An arginine in a loop of the target stood out at this site, because both chains of the starting antibody Fv met there: VH laid aromatic rings against it, and VL offered it backbone hydrogen bonds. The target was a glycosyl hydrolase family 30 beta sandwich domain-containing protein from Bosea, or possibly one domain of it. All structures and binding outcomes described here were computed, not measured.

Target sequence: MLTGNGYLNLRDGSRTEVAYQFAADYDDHRAGYLLFDTAAFDDSSFCHRLTLDCDDGTCVVVVVMNHSDKHLAVTGRVLAPPVEVA

Starting design: VH: QVQLQESGAGLVKPSETLSLTCGVAGGSISGQYWSWIRQPPGKGLEWIGEIGFKGFAYYNPSLKSRVTISVDTSKSQFSLKLSSVTAADTAVYYCARVSNGDFGFYLLAYWGQGTLVTVSS VL: DIQMTQSPSILSASVGDRVTITCRASQSVYNLLAWYQQKPGKAPTLVIYDATKLQSGVPSRFSGTESGTEFTLTISSLQPDDFATYYCQQSFDTPVTFGQGTKLEIK

In silico complex, binder last:
């Protein structure tokens, strides 16, 4: 179980603060919930690949599987730094 | 194990609409991302587009003015329509499931066998 | 769009040879790169995912490497079943893009 806060970059170029709860968090795999007022956005903002910039500096690429007015259900992958990056 | 099968007319006249259906067995069609890929004879693979969250689709910019992908959950099918076809649209068309993270991320893990569509007068 | 450039386009080789196929991305795709094998009249099949991981059921003579935006597929001792066309594919961003393919032919 991994929780925290971050910013979700949406399809329309906007960026919104979210809380995340990842139930599956082994290796670089992530699955869980992004918590925020999703009803404030058009549903097309959540399609395709999105990036989550976590406050701890982690970047996660996610795809949305389902949602409610208060959450997105996502699967994702922690983006590893490029090899030989200082 | 997910199994995918393309079906539809193998011959389409120029200017008409190419229409294919992919039947999905052995897994849920809901909550997944689905894709169409094509390959002209003797040439490489071209991604056509995908459909996933709430039935939203994203298309290859080279085709997006002519392509529609849709899903029918009640029939466990998703479909491709490509309008105003020319001889350049002659290809083998594949349907595929996009990986949901079980092994790899966002890759085309399961492919149908492919179906040749010929555009000819 | 992320462009994937494969080299060579055609590779002639003999059984037992060590062969290497290269794929270069136009920008970082991290390790989100796959290699597919395609035989005539068949759909592509996954060989390598996550740049370096061998798909289940694929012989251990296949391997993948990653260095920045350059990726390789290597077959350490070529077998008759390995003559096919190989494609790389990035899965980092949409639209999904493939390399143009490398045809591996018998010399």
């Amino acid at each position: 179980m991994l929780t925290g806060n971050g910013y979700l970059n949406l399809r329309d170029g906007s960026r919104t603060e979210v809380a995340y709860q990842f139930a599956a968090d082994y290796d670089d795999h992530r699955a869980g919930y992004l918590l925020f007022d999703t009803a404030a956005f058009d549903d097309s903002s959540f399609c395709h690949r999105l990036t989550l910039d976590c406050d701890d500096g982690t970047c996660v690429v996610v795809v949305v599987m389902n949602h409610s007015d208060k959450h997105l259900a996502v699967t994702g992958r922690v983006l590893a730094p490029p090899v030989e990056v200082a | 194990q997910v199994q995918l099968q393309e079906s539809g007319a193998g011959l389409v006249k120029p200017s008409e609409t190419l229409s294919l259906t992919c039947g999905v067995a052995g897994g849920s069609i809901s909550g997944q991302y689905w894709s169409w890929i094509r390959q002209p004879p003797g040439k490489g693979l071209e991604w056509i587009g995908e459909i996933g969250f709430k039935g939203f689709a994203y298309y290859n910019p080279s085709l997006k003015s002519r392509v529609t992908i849709s899903v029918d959950t009640s029939k466990s099918q998703f479909s491709l329509k490509l309008s105003s076809v020319t001889a350049a649209d002659t290809a083998v068309y594949y349907c595929a499931r996009v990986s949901n993270g079980d092994f790899g991320f966002y890759l085309l893990a399961y492919w149908g066998q492919g179906t040749l569509v010929t555009v000819s007068s | 769009d992320i462009q994937m450039t494969q080299s060579p386009s055609i590779l002639s080789a003999s059984v037992g040879d060590r062969v290497t196929i290269t794929c270069r991305a136009s920008q970082s795709v991290y390790n989100l790169l796959a290699w597919y094998q395609q035989k005539p009249g068949k759909a592509p099949t996954l060989v390598i995912y996550d740049a370096t991981k061998l798909q289940s059921g694929v012989p251990s003579r296949f391997s993948g490497t990653e260095s920045g935006t350059e990726f390789t597929l290597t077959i350490s001792s070529l077998q008759p079943d390995d003559f096919a066309t190989y494609y790389c594919q990035q899965s980092f961003d949409t639209p999904v893009t493939f390399g143009q393919g490398t045809k591996l032919e018998i010399k």

Numbering is sequential along each chain; binder residues are labelled VH or VL, and unlabelled residues belong to the target. The arginine was R49. VH F105 lay against it and across strand residues V61 to V63, G76 and R77, while VH F53, K54 and F56 covered the helical stretch from D43 to C47 and the nearby V64, N66 and H67. The starting design served as the first running best.

Under VH Y58->N, VH G101->H and VL F92->N, predicted binding was essentially unaffected, and the starting design stood. VH N58 still rested on H48, and VH H101 reached T75. VL N92 kept the backbone hydrogen bond to R49 but gave up the ring's contact with L79, so gains and losses may have cancelled.

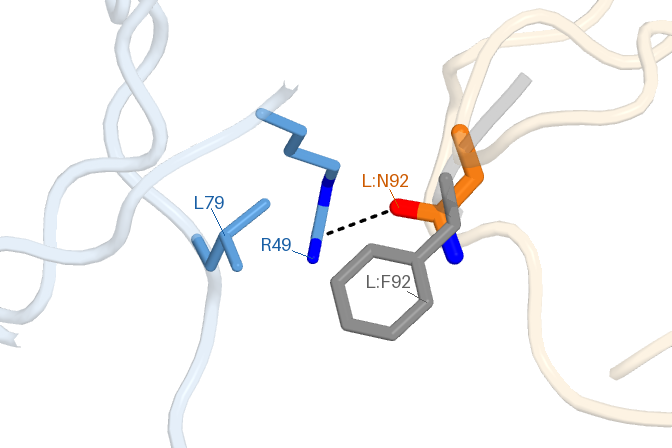
VL F92->N is shown near R49 and L79, with the old side chain gray, the new one orange and target residues blue. Here and below, any dashes link polar atoms that lie close in one sampled model; some don't hold up in repeat predictions, and the text doesn't count them.

Against the running best, the variant with VH N100->F and VH G101->E won on predicted affinity, and both mutations were kept. The asparagine had only grazed M65 and T75, whereas the phenylalanine settled against both and against V63. Covering this largely nonpolar strand surface was the likelier source of the gain, since VH 101 still only brushed H29, but neither mutation was tested alone.

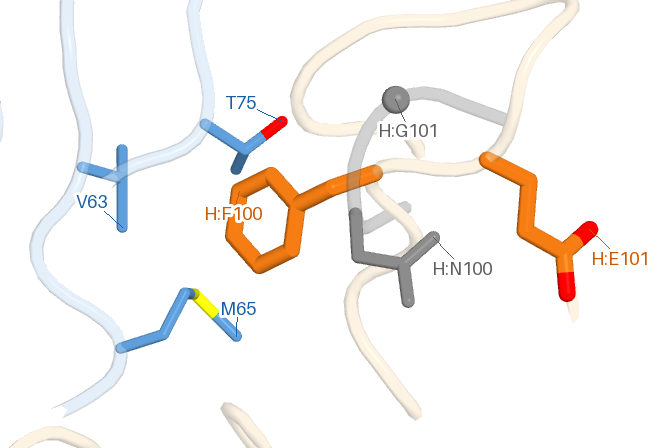
VH N100->F and VH G101->E are shown with V63, M65 and T75.

When VH F53->G, VH K54->R and VH D102->L were introduced, the modelled complex was weaker, and the variant was dropped. Glycine removed a ring that had spanned F46, V64, N66 and H67. The arginine, though still positive, hydrogen-bonded to N66 instead of pairing with D43. New contacts from VH L102 to Y26 and H29 apparently did not compensate.

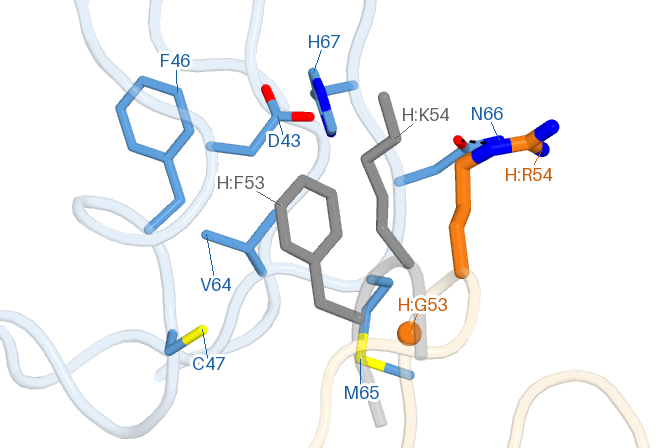
VH F53->G and VH K54->R are shown with D43, F46, V64, N66 and H67.

Introduced into the running best, VH Y33->K and VH D102->S produced a loss in predicted binding and were set aside. Lysine still leaned on V63 but lacked the tyrosine's hydrogen bond to the V64 backbone, and VH K54 lost its packing against D43. Neither residue at VH 102 held a steady contact, which pointed to the tyrosine as the more probable cause.

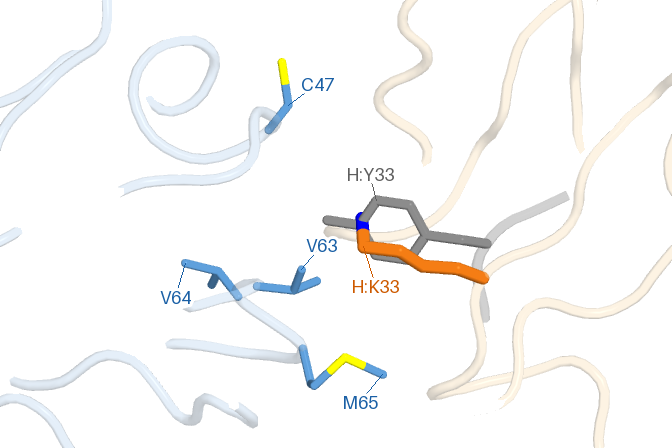
VH Y33->K is shown with C47, V63, V64 and M65.

Under VH Y58->E, VH F105->H and VH Y106->Q, computed binding was worse, and the running best was unchanged. The glutamate formed a salt bridge with R11 and the glutamine a hydrogen bond with R49, but the histidine let go of V61, V63, G76 and R77. The added polar contacts seemed a poor exchange for a hydrophobic ring on the strands.

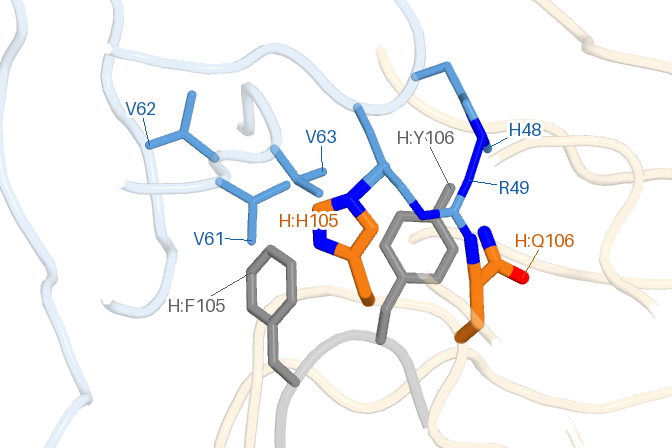
VH F105->H and VH Y106->Q are shown with R49, V61 and V63.

Against the running best, the variant with VH Y58->V and VH F103->L roughly tied on predicted affinity and was not adopted. Valine maintained the contact with H48, suggesting that no ring was needed there. VH F103 had only skimmed H29 and R77, so the leucine had little to lose.

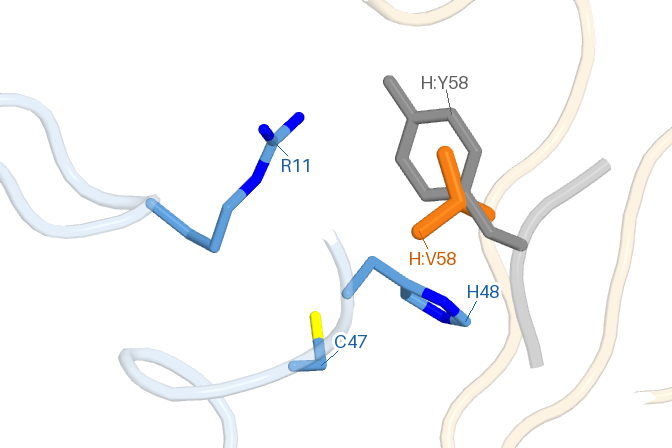
VH Y58->V is shown with R11, C47 and H48.

When VH E101->R and VH D102->G were introduced, the predicted complex was weaker, and both were discarded. Neither acidic residue had gripped the target, nor did their replacements, and the binder adopted a different pose. Altered charge or flexibility in CDR-H3 may have mattered, but the local contacts did not explain the loss.

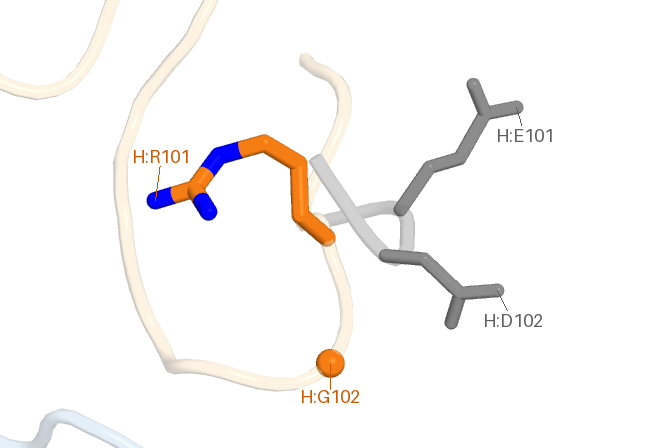
VH E101->R and VH D102->G are shown, with no target residue near enough to draw.

Introduced into the running best, VH F56->I produced no net change in modelled binding, so the phenylalanine stayed. Isoleucine held on to D43 and C47 while losing S44, which suggested that a smaller hydrophobic side chain could serve against this helix.

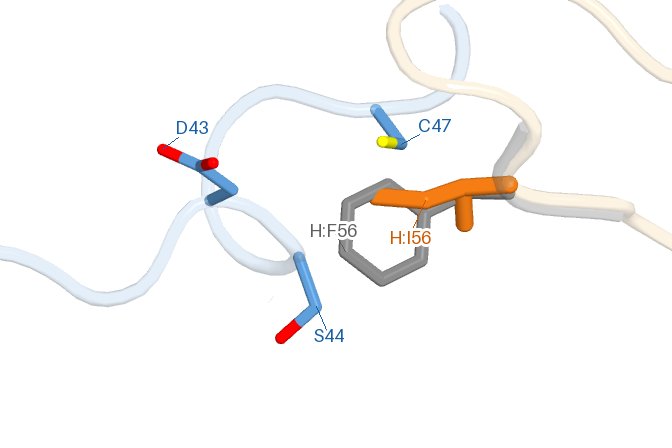
VH F56->I is shown with D43, S44 and C47.

Under VL S91->A, predicted binding was better, and the alanine was carried forward. The contacts gave no clear reason: the backbone hydrogen bond from this position to R49 disappeared and VH Y33 came off V63, although VL L32 now pressed on R77. The smaller side chain may have let the neighbouring loops settle differently.

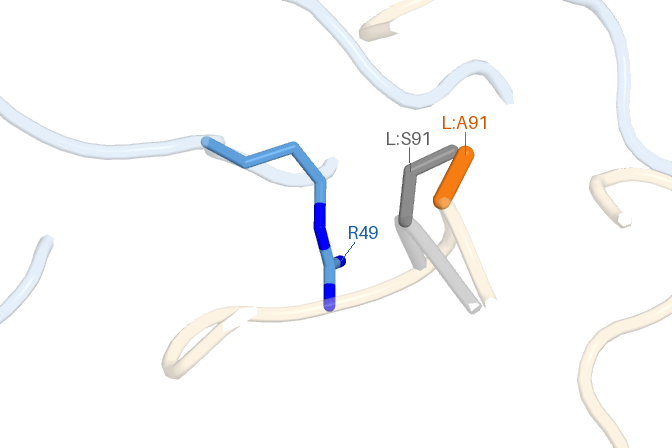
VL S91->A is shown with R49.

Against the running best, the variant with VH F53->R, VH F56->H and VL Y30->K lost heavily on predicted affinity and was rejected. It could not be placed reliably on the target, so its contacts were unknown. The original rings had covered F46 and V64, C47, and L79 respectively, nonpolar residues that charged or polar replacements would probably suit poorly.

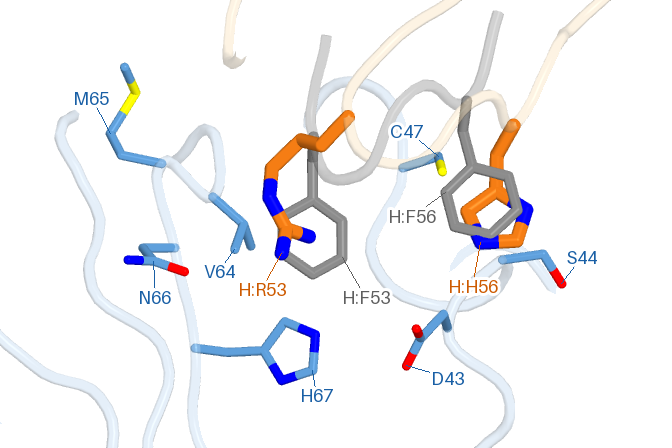
VH F53->R and VH F56->H are shown with D43, C47, V64 and H67.

When VH Y58->V, VL A91->G and VL V96->L were introduced, the modelled complex was tighter, and this variant became the running best. VH V58 kept the contact with H48, while neither VL position touched the target steadily before or after. Because the same valine had appeared in an earlier tie, an indirect effect on the shape of CDR-L3 was plausible, though unproven.

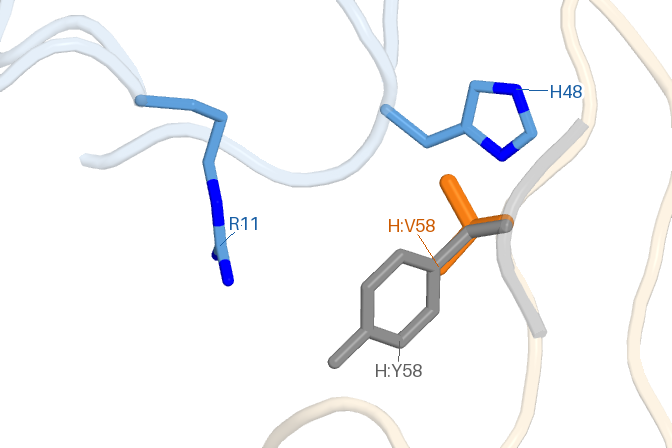
VH Y58->V is shown with R11 and H48.

Introduced into the running best, VH E101->S, VH D102->E and VH F105->L produced a large loss in predicted binding and were not retained. Leucine reached V61 and V63 but not V62, G76 or R77, and new backbone hydrogen bonds from VH S101 and VH E102 to H29 did not rescue the variant. VH 105 appeared to need the breadth of a ring as well as hydrophobicity, although the other mutations may have contributed.

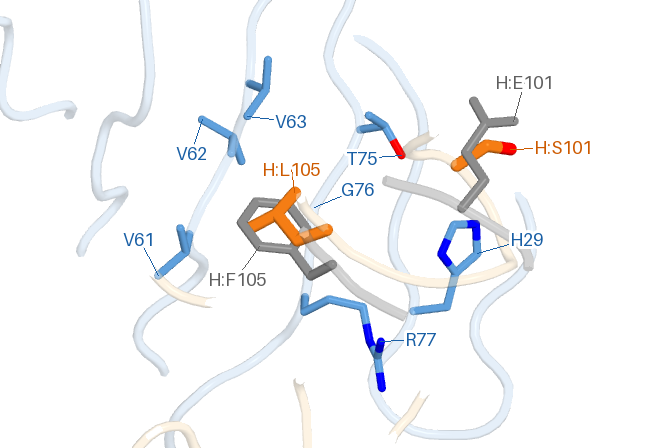
VH F105->L and VH E101->S are shown with H29, V61, V63, G76 and R77.

Under VH F56->L and VL L32->I, computed binding was about the same, and neither mutation was taken up. Like isoleucine before it, leucine at VH 56 preserved packing against D43 and C47, though the S44 contact and a backbone hydrogen bond to H48 were lost. VL 32 remained at the fringe of V61, R77 and L79.

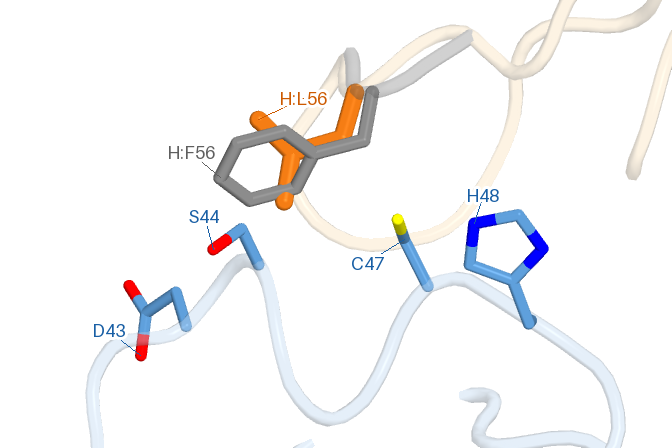
VH F56->L is shown with D43, S44, C47 and H48.

Against the running best, the variant with VH E50->R, VH L107->S and VL Y30->F won on predicted affinity, and all three were kept. The arginine hydrogen-bonded to the C47 backbone, replacing the glutamate's bond to H48, and VL F30 covered L79 as the tyrosine had. VH S107 made no steady contact, but nearby the backbones of VH E101 and VH G104 gained hydrogen bonds to R77, and VH F105 met R49. CDR-H3 may have become better seated, though no single mutation could be credited.

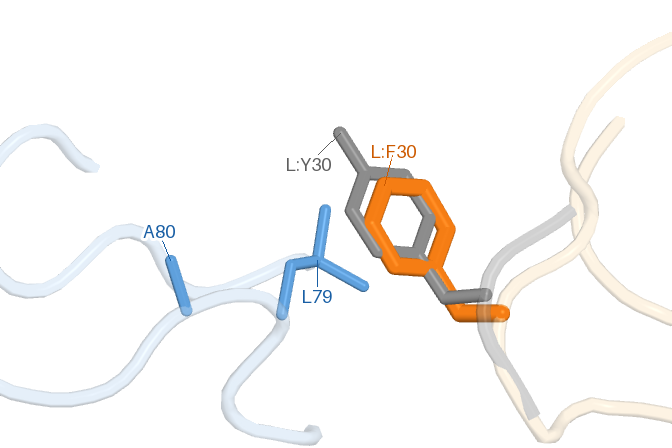
VL Y30->F is shown with L79 and A80.

When VH G31->F, VH F100->E and VL N31->R were introduced, the complex was predicted to be far weaker, and the running best stood. No dependable pose emerged, leaving only the old contacts as a guide. Glutamate put a charge where a ring had covered V63 and T75, arginine replaced a hydrogen-bond partner of D28, and phenylalanine added bulk near M65. Any of these could have been costly.

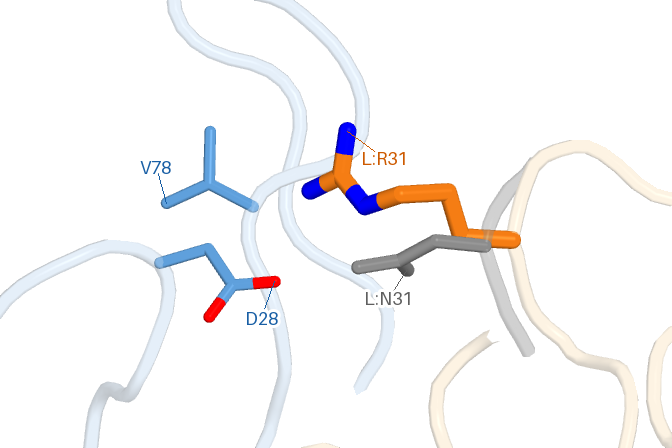
VL N31->R is shown with D28 and V78.

Introduced into the running best, VL D93->G produced a large loss in computed binding and was discarded. The aspartate had formed salt bridges with R11 and R49, which glycine could not supply. The variant's pose was uncertain, but the missing negative charge was the simplest explanation, perhaps compounded by a looser loop.

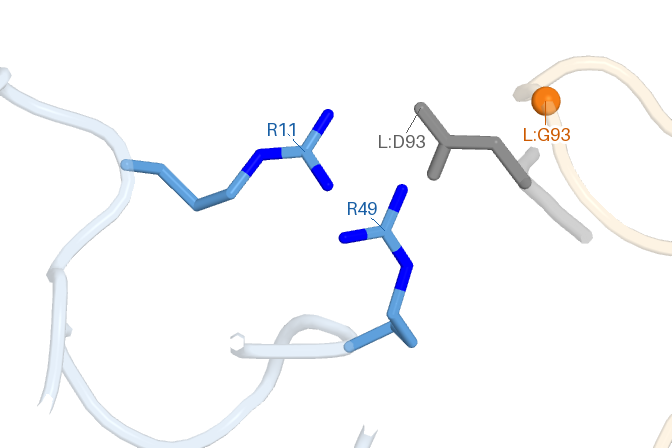
VL D93->G is shown with R11 and R49.

Under VH F105->T, predicted binding was far worse, and the phenylalanine was retained. Its ring had stretched over R49, V61, G76 and R77, a span that a short, polar threonine presumably could not cover. No trustworthy placement was obtained, but this single mutation agreed with the losses in the variants carrying histidine or leucine there.

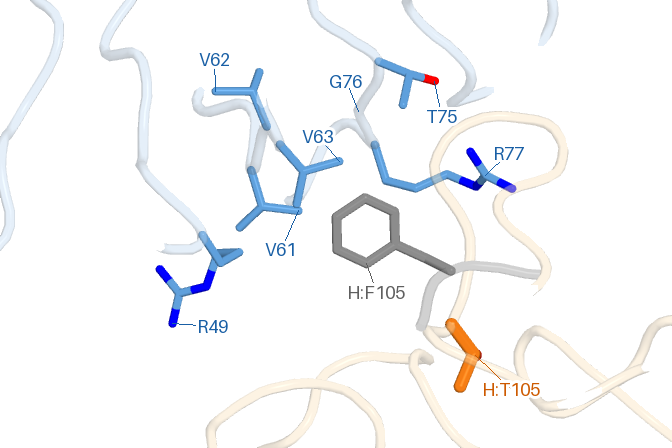
VH F105->T is shown with R49, V61, G76 and R77.

The overall best design therefore carried VH E50->R, Y58->V, N100->F, G101->E and L107->S, together with VL Y30->F, S91->G and V96->L. It was predicted to bind far better than the start, and its interface was modelled with confidence.

Final design: VH: QVQLQESGAGLVKPSETLSLTCGVAGGSISGQYWSWIRQPPGKGLEWIGRIGFKGFAVYNPSLKSRVTISVDTSKSQFSLKLSSVTAADTAVYYCARVSFEDFGFYSLAYWGQGTLVTVSS VL: DIQMTQSPSILSASVGDRVTITCRASQSVFNLLAWYQQKPGKAPTLVIYDATKLQSGVPSRFSGTESGTEFTLTISSLQPDDFATYYCQQGFDTPLTFGQGTKLEIK

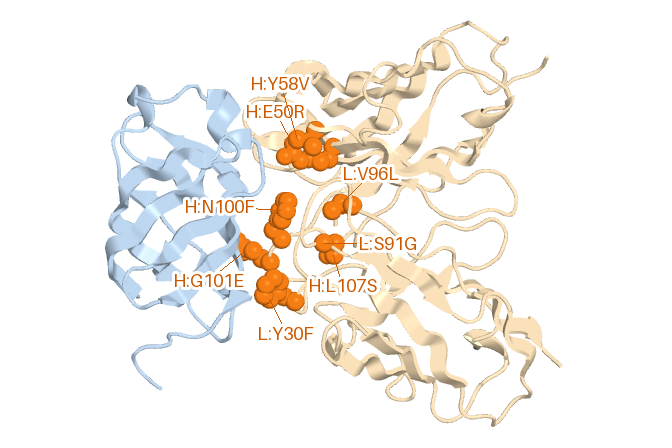
The final complex is shown with the target pale blue, the binder pale orange and side chains that differ from the start as orange spheres.

The predictions favored a binder that laid aromatic rings on the target's strands and met its arginines with acids and backbone hydrogen bonds. The firmest evidence, from single mutations, supported phenylalanine at VH 105, over V61 and G76, and aspartate at VL 93, beside R11 and R49. Combined mutations also pointed to phenylalanines at VH 53 and VH 100, a tyrosine at VH 33 bonded to the V64 backbone, and a lysine at VH 54 paired with D43. VH 56 accepted aliphatic as well as aromatic side chains, VH 58 needed no ring, and VL 91 did best when small. The changes to avoid were shrinking the rings on the strand surface, replacing them with polar or charged groups, and removing the acid beside R49.